# Mutating a minibinder against a cyclic nucleotide-binding domain

The starting design is a 78-residue minibinder that lays a four-stranded sheet against its target, a cyclic nucleotide-binding domain-containing protein from the Bacteroidota/Chlorobiota group.

Target: MRRFFKKEYSLKELNFFRYLSRVQLFEKLNYDEMALFRPYFYLRTYKADEAVFFRNDPSNALYLVKSGKVALSIDIKDNFETLMVIRSGDEFGENCLLKQSHRLYSALVVSESSDIYVLPKVNIEDIFSTHPKIKAKMMESLSEMYNDFNSRLFKSYKTSFGFFELNQAFKS

Starting design: MSFSGQYKGSIKFDAEFKGKKYVARIALYKNGNHKVYIRDPKTYFYILIKEEKGYFKNVSDEEEMKKKAKKLLKKYLK

Here is the predicted structure of the unmutated complex.
């Protein structure tokens, strides 16, 4: 009973929780659950053209865009193709929630600057180990995010190539 | 308005200083303003190494780029 006393949050804390509520991976958490993550977030400022991480590196942290624009890109031959450009309220590097994952894409700042919240994987794992309900909520959000991504890929592929070409991707 | 030098990939290579091994990268841009990073071996976060504008001017050979990048890293790691 004593451990269930509600904590009153400062305006600064409430503003941060309102921000997190817009981030898909955190949208199912209540403010008491969000509060557990708050001490582990830190802010980094990146300049235009600065890389946040490179494709195929070990996935070590979750990133949330506070301001600016970040391009998520992969290399194709002599070119580097932008998959999407993300902005305030978007997360990237999300496969760090999976064990022993590697970056699926490179992430580079394409605005004049970008303020980005960083949440190290080790701190996420610590919270998950002691709060399995938080893990369940965030992994459900990740599953929904990846299902949406797959649906968009299949729709785009169907428009461009048809179903027979898709079989080649799955044979490998 | 464009804020990008049009990133076109990176060169990954190893660097060693005082017996400690590091992963490093040269981020390549179509405008020639390449950037050198060193990766923290414990955290895997990249640190951008500041260099003079034009440091890679007229350098297109990968091995020559690595040599120039290693000189910059050695200066930083001292």
């Amino acid at each position: 009973m004593r451990r269930f006393f509600k904590k009153e949050y400062s305006l600064k804390e409430l503003n941060f929780f309102r921000y997190l509520s817009r981030v898909q991976l955190f949208e199912k958490l209540n403010y008491d659950e969000m509060a557990l993550f708050r001490p582990y977030f830190y802010l980094r400022t990146y300049k235009a053209d600065e890389a946040v991480f490179f494709r195929n590196d070990p996935s070590n942290a979750l990133y949330l865009v506070k301001s600016g624009k970040v391009a998520l890109s992969i290399d194709i031959k002599d070119n580097f193709e932008t998959l999407m450009v993300i902005r305030s309220g978007d997360e990237f590097g999300e496969n760090c929630l999976l064990k022993q994952s590697h970056r699926l894409y490179s992430a580079l700042v394409v605005s004049e600057s970008s303020d980005i919240y960083v949440l190290p994987k080790v701190n996420i794992e610590d919270i998950f180990s002691t709060h399995p309900k938080i893990k369940a909520k965030m992994m459900e959000s990740l599953s929904e995010m990846y299902n949406d991504f797959n649906s968009r890929l299949f729709k785009s592929y169907k428009t461009s190539f048809g179903f027979f070409e898709l079989n080649q991707a799955f044979k490998s | 308005m464009s804020f990008s030098g049009q990133y076109k990939g990176s060169i990954k290579f190893d660097a060693e200083f005082k017996g400690k091994k590091y992963v490093a990268r040269i981020a390549l841009y179509k405008n020639g303003n390449h950037k050198v990073y060193i990766r923290d071996p414990k955290t895997y976060f990249y640190i951008l190494i500041k260099e003079e504008k034009g440091y890679f001017k007229n350098v297109s050979d990968e091995e020559e780029m690595k040599k120039k990048a290693k000189k910059l890293l050695k200066k930083y790691l001292k």

The binder's sheet covers a target loop containing D49, A51, F54 and D57, while its F45 reaches target A61, Y63 and V118. All structures and binding effects here are computed predictions, not measurements. Each trial mutates the template, meaning the best binder so far.

## 1. Y46L

Is Y46L predicted to bind more strongly or more weakly than the starting design? More strongly. On strand 4, the tyrosine touches target F54 and hydrogen-bonds to target D57. Leucine gives up that bond but settles against target A51, F53 and F54, suggesting that nonpolar fit matters more here. Y46L enters the template.

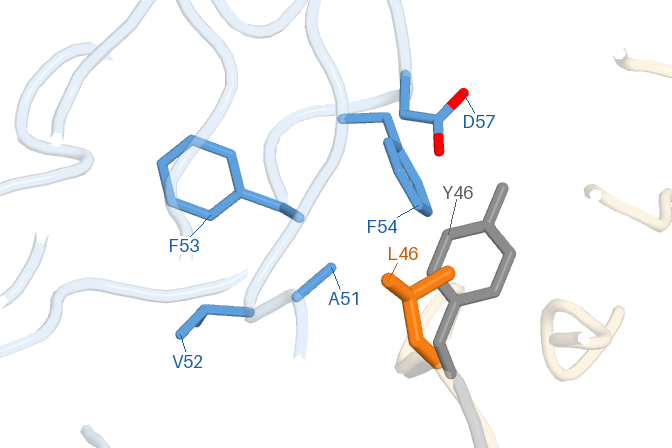
Y46L beside target A51, F53, F54 and D57, with the old side chain gray, the new one orange and target residues blue. These views use one predicted model apiece and draw its polar contacts as dashes; some don't hold up in repeat predictions, and the text doesn't count them.

## 2. K12M/K35E

Does K12M/K35E make a better or a worse binder? A far worse one is predicted, with no reliable placement on the target. K12, on strand 1, only grazes target D57, while K35, on strand 3, rests against target D49. Glutamate could be repelled by that acidic patch, but neither mutation is tested alone.

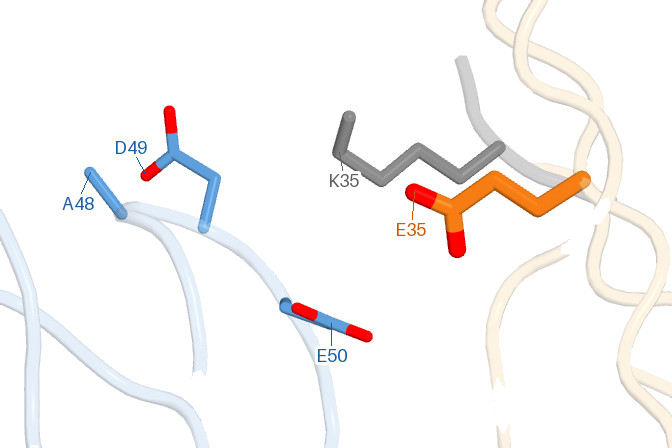
K35E near target A48, D49 and E50.

## 3. R39K

For predicted binding, is R39K an improvement or a regression? A regression. Either side chain at this strand 3 position forms a salt bridge with target D57, but with lysine, binder S10 loses target F54 and binder Y44 loses target N60. Arginine's broader charged group may hold the surrounding interface in place better.

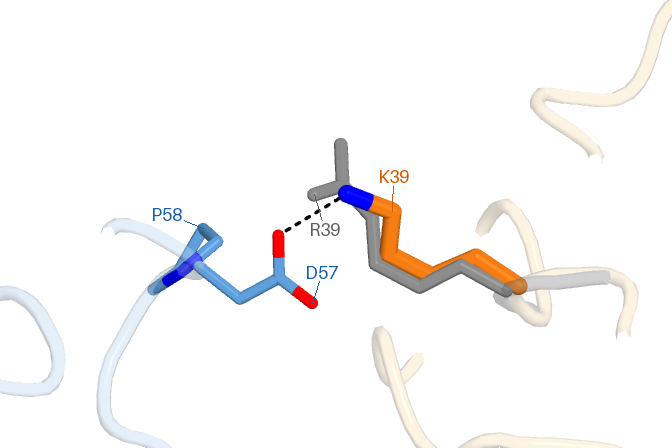
R39K near target D57 and P58.

## 4. R25T/R39K

Is R25T/R39K expected to be stronger or weaker than the template? Much weaker. On strand 2, threonine keeps R25's contact with target F54 but loses its salt bridge to target D57. Binder K39 and K12 pair with that aspartate, while binder S4 and G5 lose their hydrogen bonds to target D49. R39K alone costs less, so R25T appears to add damage.

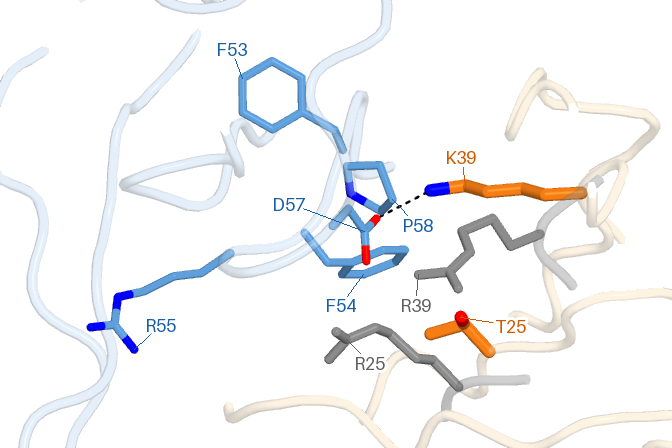
R25T/R39K near target F53, F54, R55, D57 and P58.

## 5. Y7F

Does Y7F make the binder better or worse? Neither; predicted binding stays comparable. Both rings at this loop position lie against target F54, F80 and L108, so the hydroxyl seems dispensable in this template. Y7 stays.

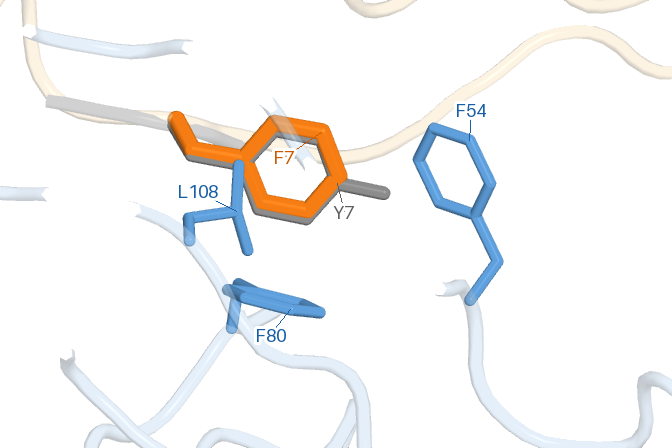
Y7F near target F54, F80 and L108.

## 6. Y37N

Is Y37N an improvement or a regression? A large predicted regression, leaving the binder's position uncertain. Y37, on strand 3, hydrogen-bonds to the backbone of target A51 and presses against target A51 and F54. Asparagine can form hydrogen bonds, but probably lacks the reach and nonpolar surface to do either job.

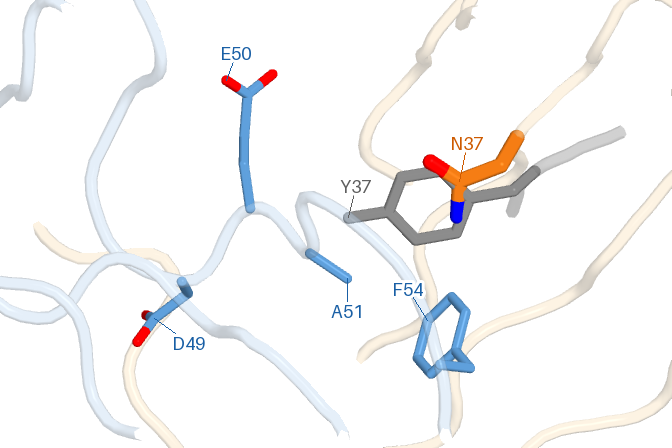
Y37N near target D49, E50, A51 and F54.

## 7. Y44F

Is Y44F a stronger or a weaker binder? Neither; it is predicted to bind about equally. Both rings on strand 4 rest against target P58 and N60, so this contact apparently needs no hydroxyl. Binder Y7 gains a hydrogen bond to target D75 without evident benefit, and the template stands.

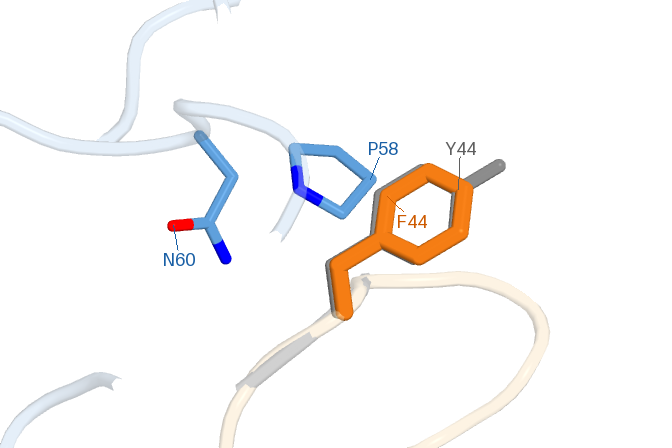
Y44F near target P58 and N60.

## 8. Y37L/L48Y

Is the binder better or worse with Y37L/L48Y? Far worse in the prediction, which yields no dependable complex. Leucine cannot make Y37's hydrogen bond to target A51, and tyrosine adds bulk on strand 4 where L48 meets target E50. Trial 6 makes the loss of Y37 a plausible cause, though the two effects cannot be separated.

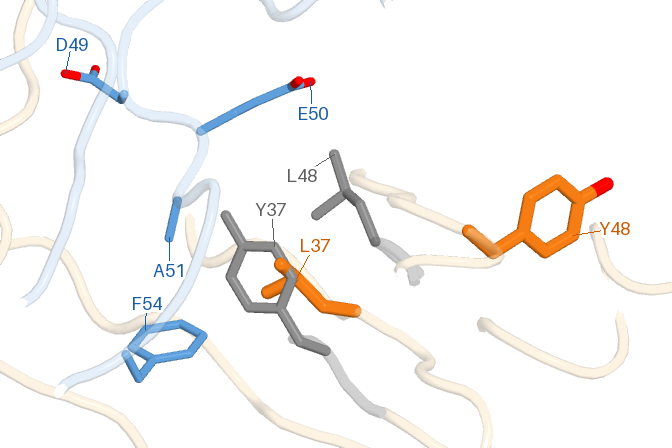
Y37L/L48Y near target D49, E50, A51 and F54.

## 9. F3K/F45K

Does F3K/F45K improve binding or set it back? It is predicted to set it far back. F3, in a loop, touches target S111 and E112, whereas K3 only brushes target D49. On strand 4, F45 lies against target N60, A61 and V118, whereas K45 brings a positive charge near target R44. Lost packing and repulsion may both contribute.

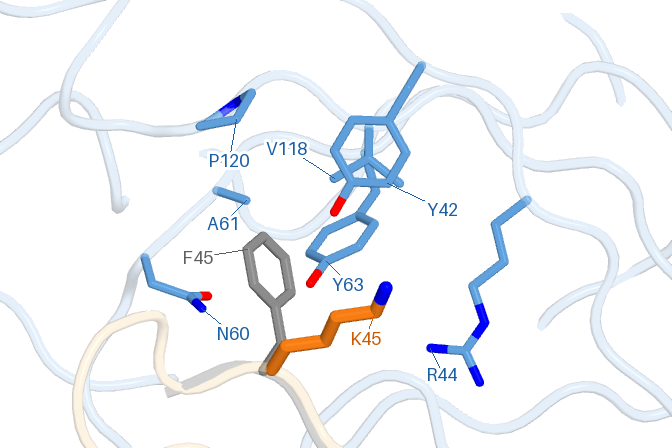
F45K among target Y42, R44, N60, A61, Y63, V118 and P120.

## 10. Y37A

Which describes Y37A, stronger or weaker? Much weaker by prediction, with no trustworthy binding arrangement. Alanine removes both the ring that meets target F54 and the hydroxyl that reaches the backbone of target A51, probably leaving a gap.

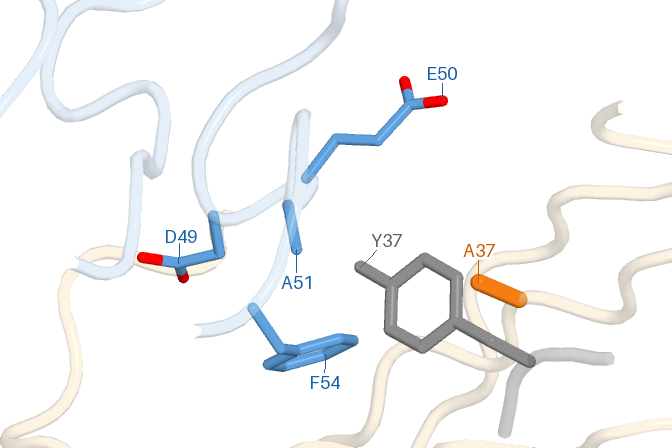
Y37A laid onto the earlier design's pose, near target D49, E50, A51 and F54.

## 11. Y37M

Does Y37M give a better or a worse binder? A far worse one is expected, and its placement is unresolved. Methionine is long and nonpolar but has neither a flat ring nor a hydroxyl. Together with the other replacements, this suggests that hydrophobic bulk alone does not satisfy target A51 and F54.

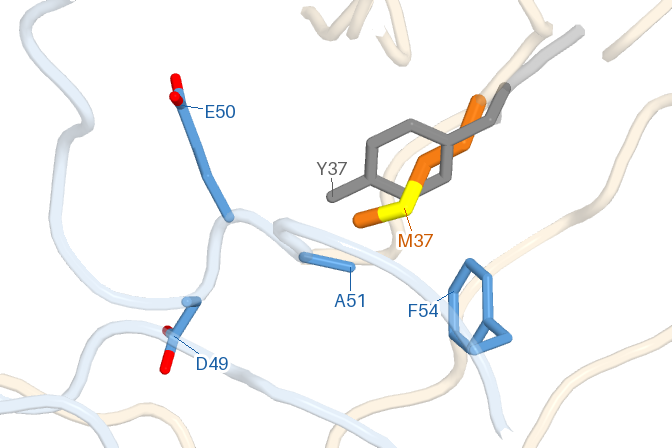
Y37M near target D49, E50, A51 and F54.

## 12. R25K

Is R25K a gain or a loss for binding? A predicted loss. Lysine keeps both the contact with target F54 and the salt bridge to target D57, so the contacts do not explain the result. Arginine's flat guanidinium group may simply fit this ring and carboxylate better.

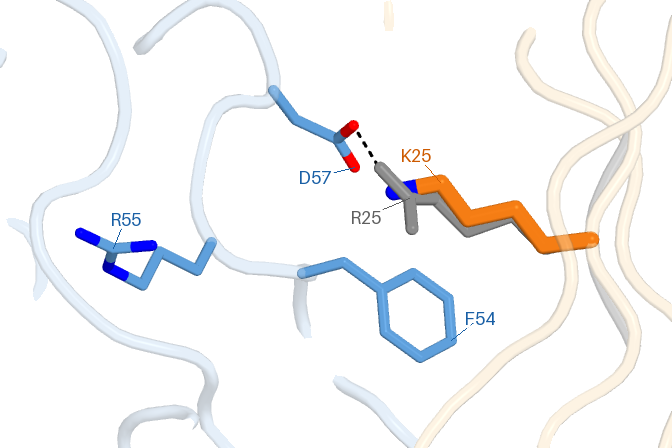
R25K near target F54, R55 and D57.

## 13. R25M

Is R25M stronger or weaker than the template? Weaker, by prediction. Methionine still lies against target F54 but cannot form the salt bridge to target D57, which binder K12 picks up. Since lysine also falls short, neither charge nor a long chain seems sufficient to replace arginine.

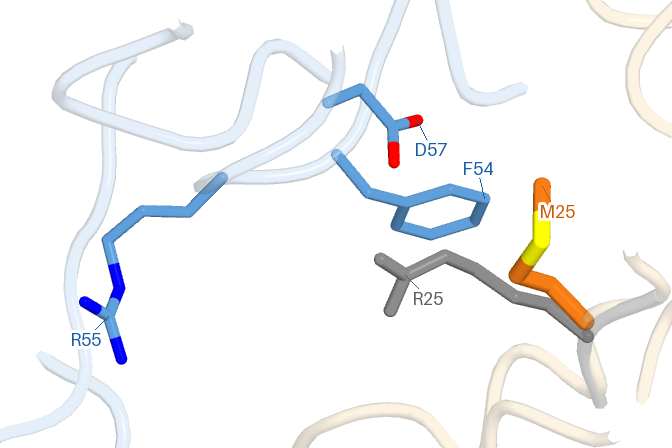
R25M near target F54, R55 and D57.

## 14. Y7D/R25M

Does Y7D/R25M leave the binder better or worse? Far worse in the model, which cannot place it with confidence. R25M alone is milder, pointing to an added cost from Y7D. Aspartate would put a charge where a ring meets the nonpolar target residues F54, F80 and L108.

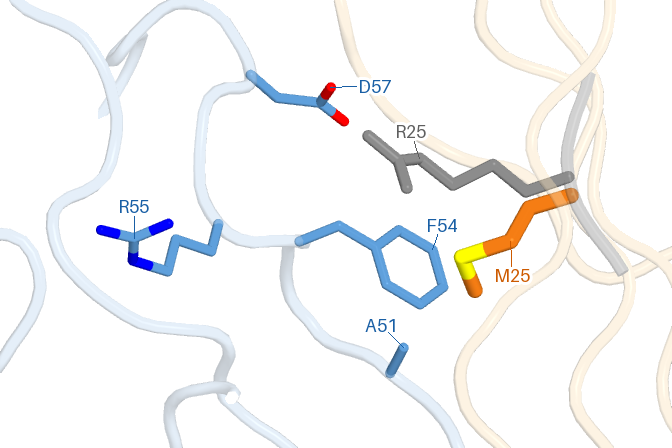
R25M from this variant, laid onto the earlier design's pose near target A51, F54, R55 and D57.

## 15. R25I

Is R25I an improvement or a regression? A large predicted regression. Isoleucine touches target F54 but loses the salt bridge, although binder K12 now pairs with target D57 and hydrogen-bonds to the backbone of target R55. Short, branched side chains like this and threonine may suit the site less than long, flexible ones.

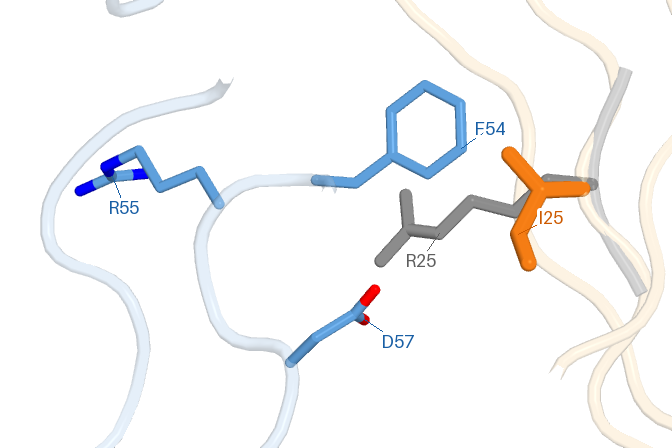
R25I near target F54, R55 and D57.

## 16. A27V

Does A27V strengthen or weaken binding? It is predicted to weaken it greatly. Valine on strand 2 touches target F54 as alanine does, but binder Y7 and S10 lose their contacts with that ring. The extra bulk probably holds it away from these neighbors.

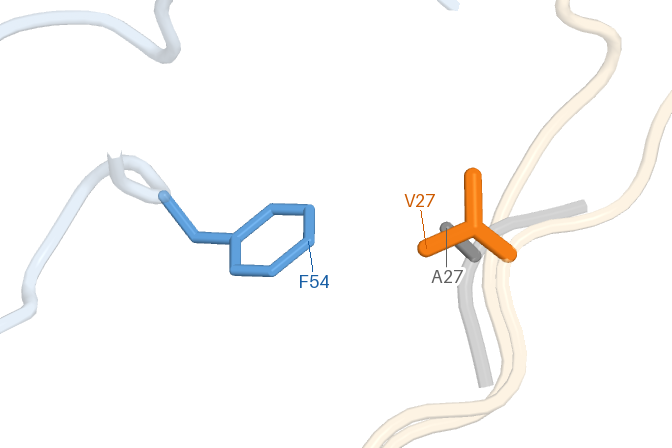
A27V beside target F54.

## 17. A27S/Y29N

Is A27S/Y29N a better or a worse binder? A better one, by prediction. Serine stays small and keeps touching target F54. Also on strand 2, Y29 touches target D49 and L108 and hydrogen-bonds to the former's backbone, whereas N29 only skims D49.

The binder's loop shifts its contacts: Q6 replaces S4 and G5 in hydrogen bonding to target D49, and Y7 bonds to target D75. The smaller residue 29 may allow this, but neither mutation can be credited alone. Both join Y46L in the template.

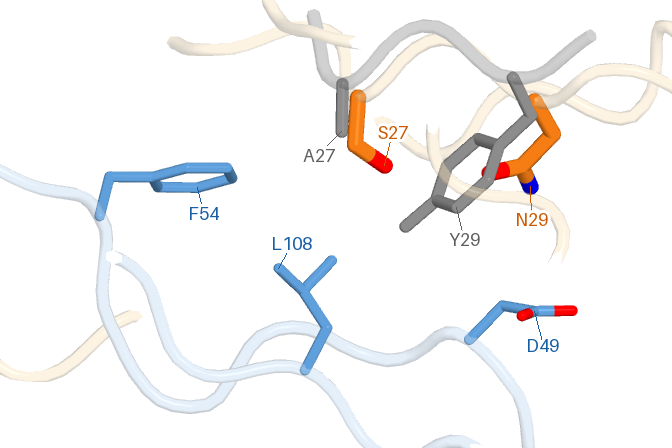
A27S/Y29N near target D49, F54 and L108.

## 18. K8R/R25K

Is K8R/R25K a step forward or back? A large predicted step back. On strand 1, K8 grazes target F80, and R8 grazes target D78 as well. K25 keeps arginine's contacts with target F54 and D57, but binder Y7 loses target D75. R25K is already unfavorable in the earlier template, so the share due to K8R is unclear.

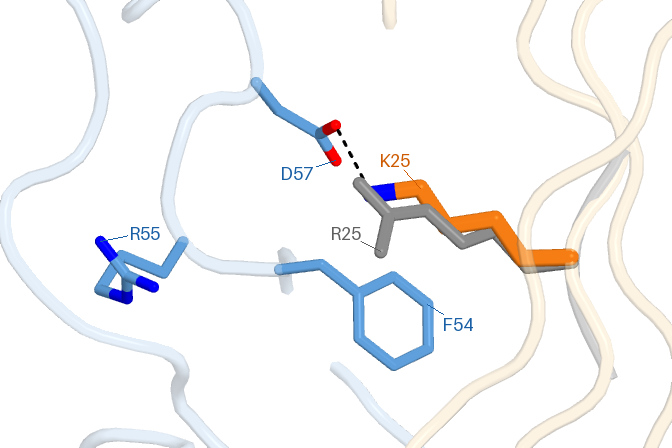
R25K near target F54, R55 and D57.

## What this target favors

The best design is A27S/Y29N/Y46L, predicted to bind far better than the start, with a confidently modelled interface.

Final design: MSFSGQYKGSIKFDAEFKGKKYVARISLNKNGNHKVYIRDPKTYFLILIKEEKGYFKNVSDEEEMKKKAKKLLKKYLK

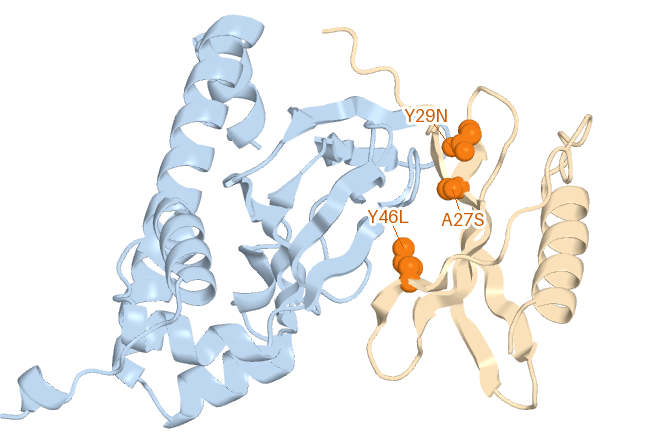
The final complex, with the target pale blue, the binder pale orange and side chains that differ from the start as orange spheres.

The predictions favor a close fit around target F54. On the binder, that means an aromatic ring at 7, a small residue at 27, leucine at 46, and tyrosine at 37, which also bonds to the backbone of target A51. Target D57 is best served by arginines at binder positions 25 and 39. Either tyrosine or phenylalanine at 44 suits target P58 and N60, and asparagine at 29 is favored in combination with serine at 27.

The predictions argue against replacing binder Y37, R25 or R39, even with lysine for arginine, and against valine's bulk at 27. On weaker evidence from paired mutations, they also disfavor acids at binder positions 7 and 35, and lysines in place of F3 and F45.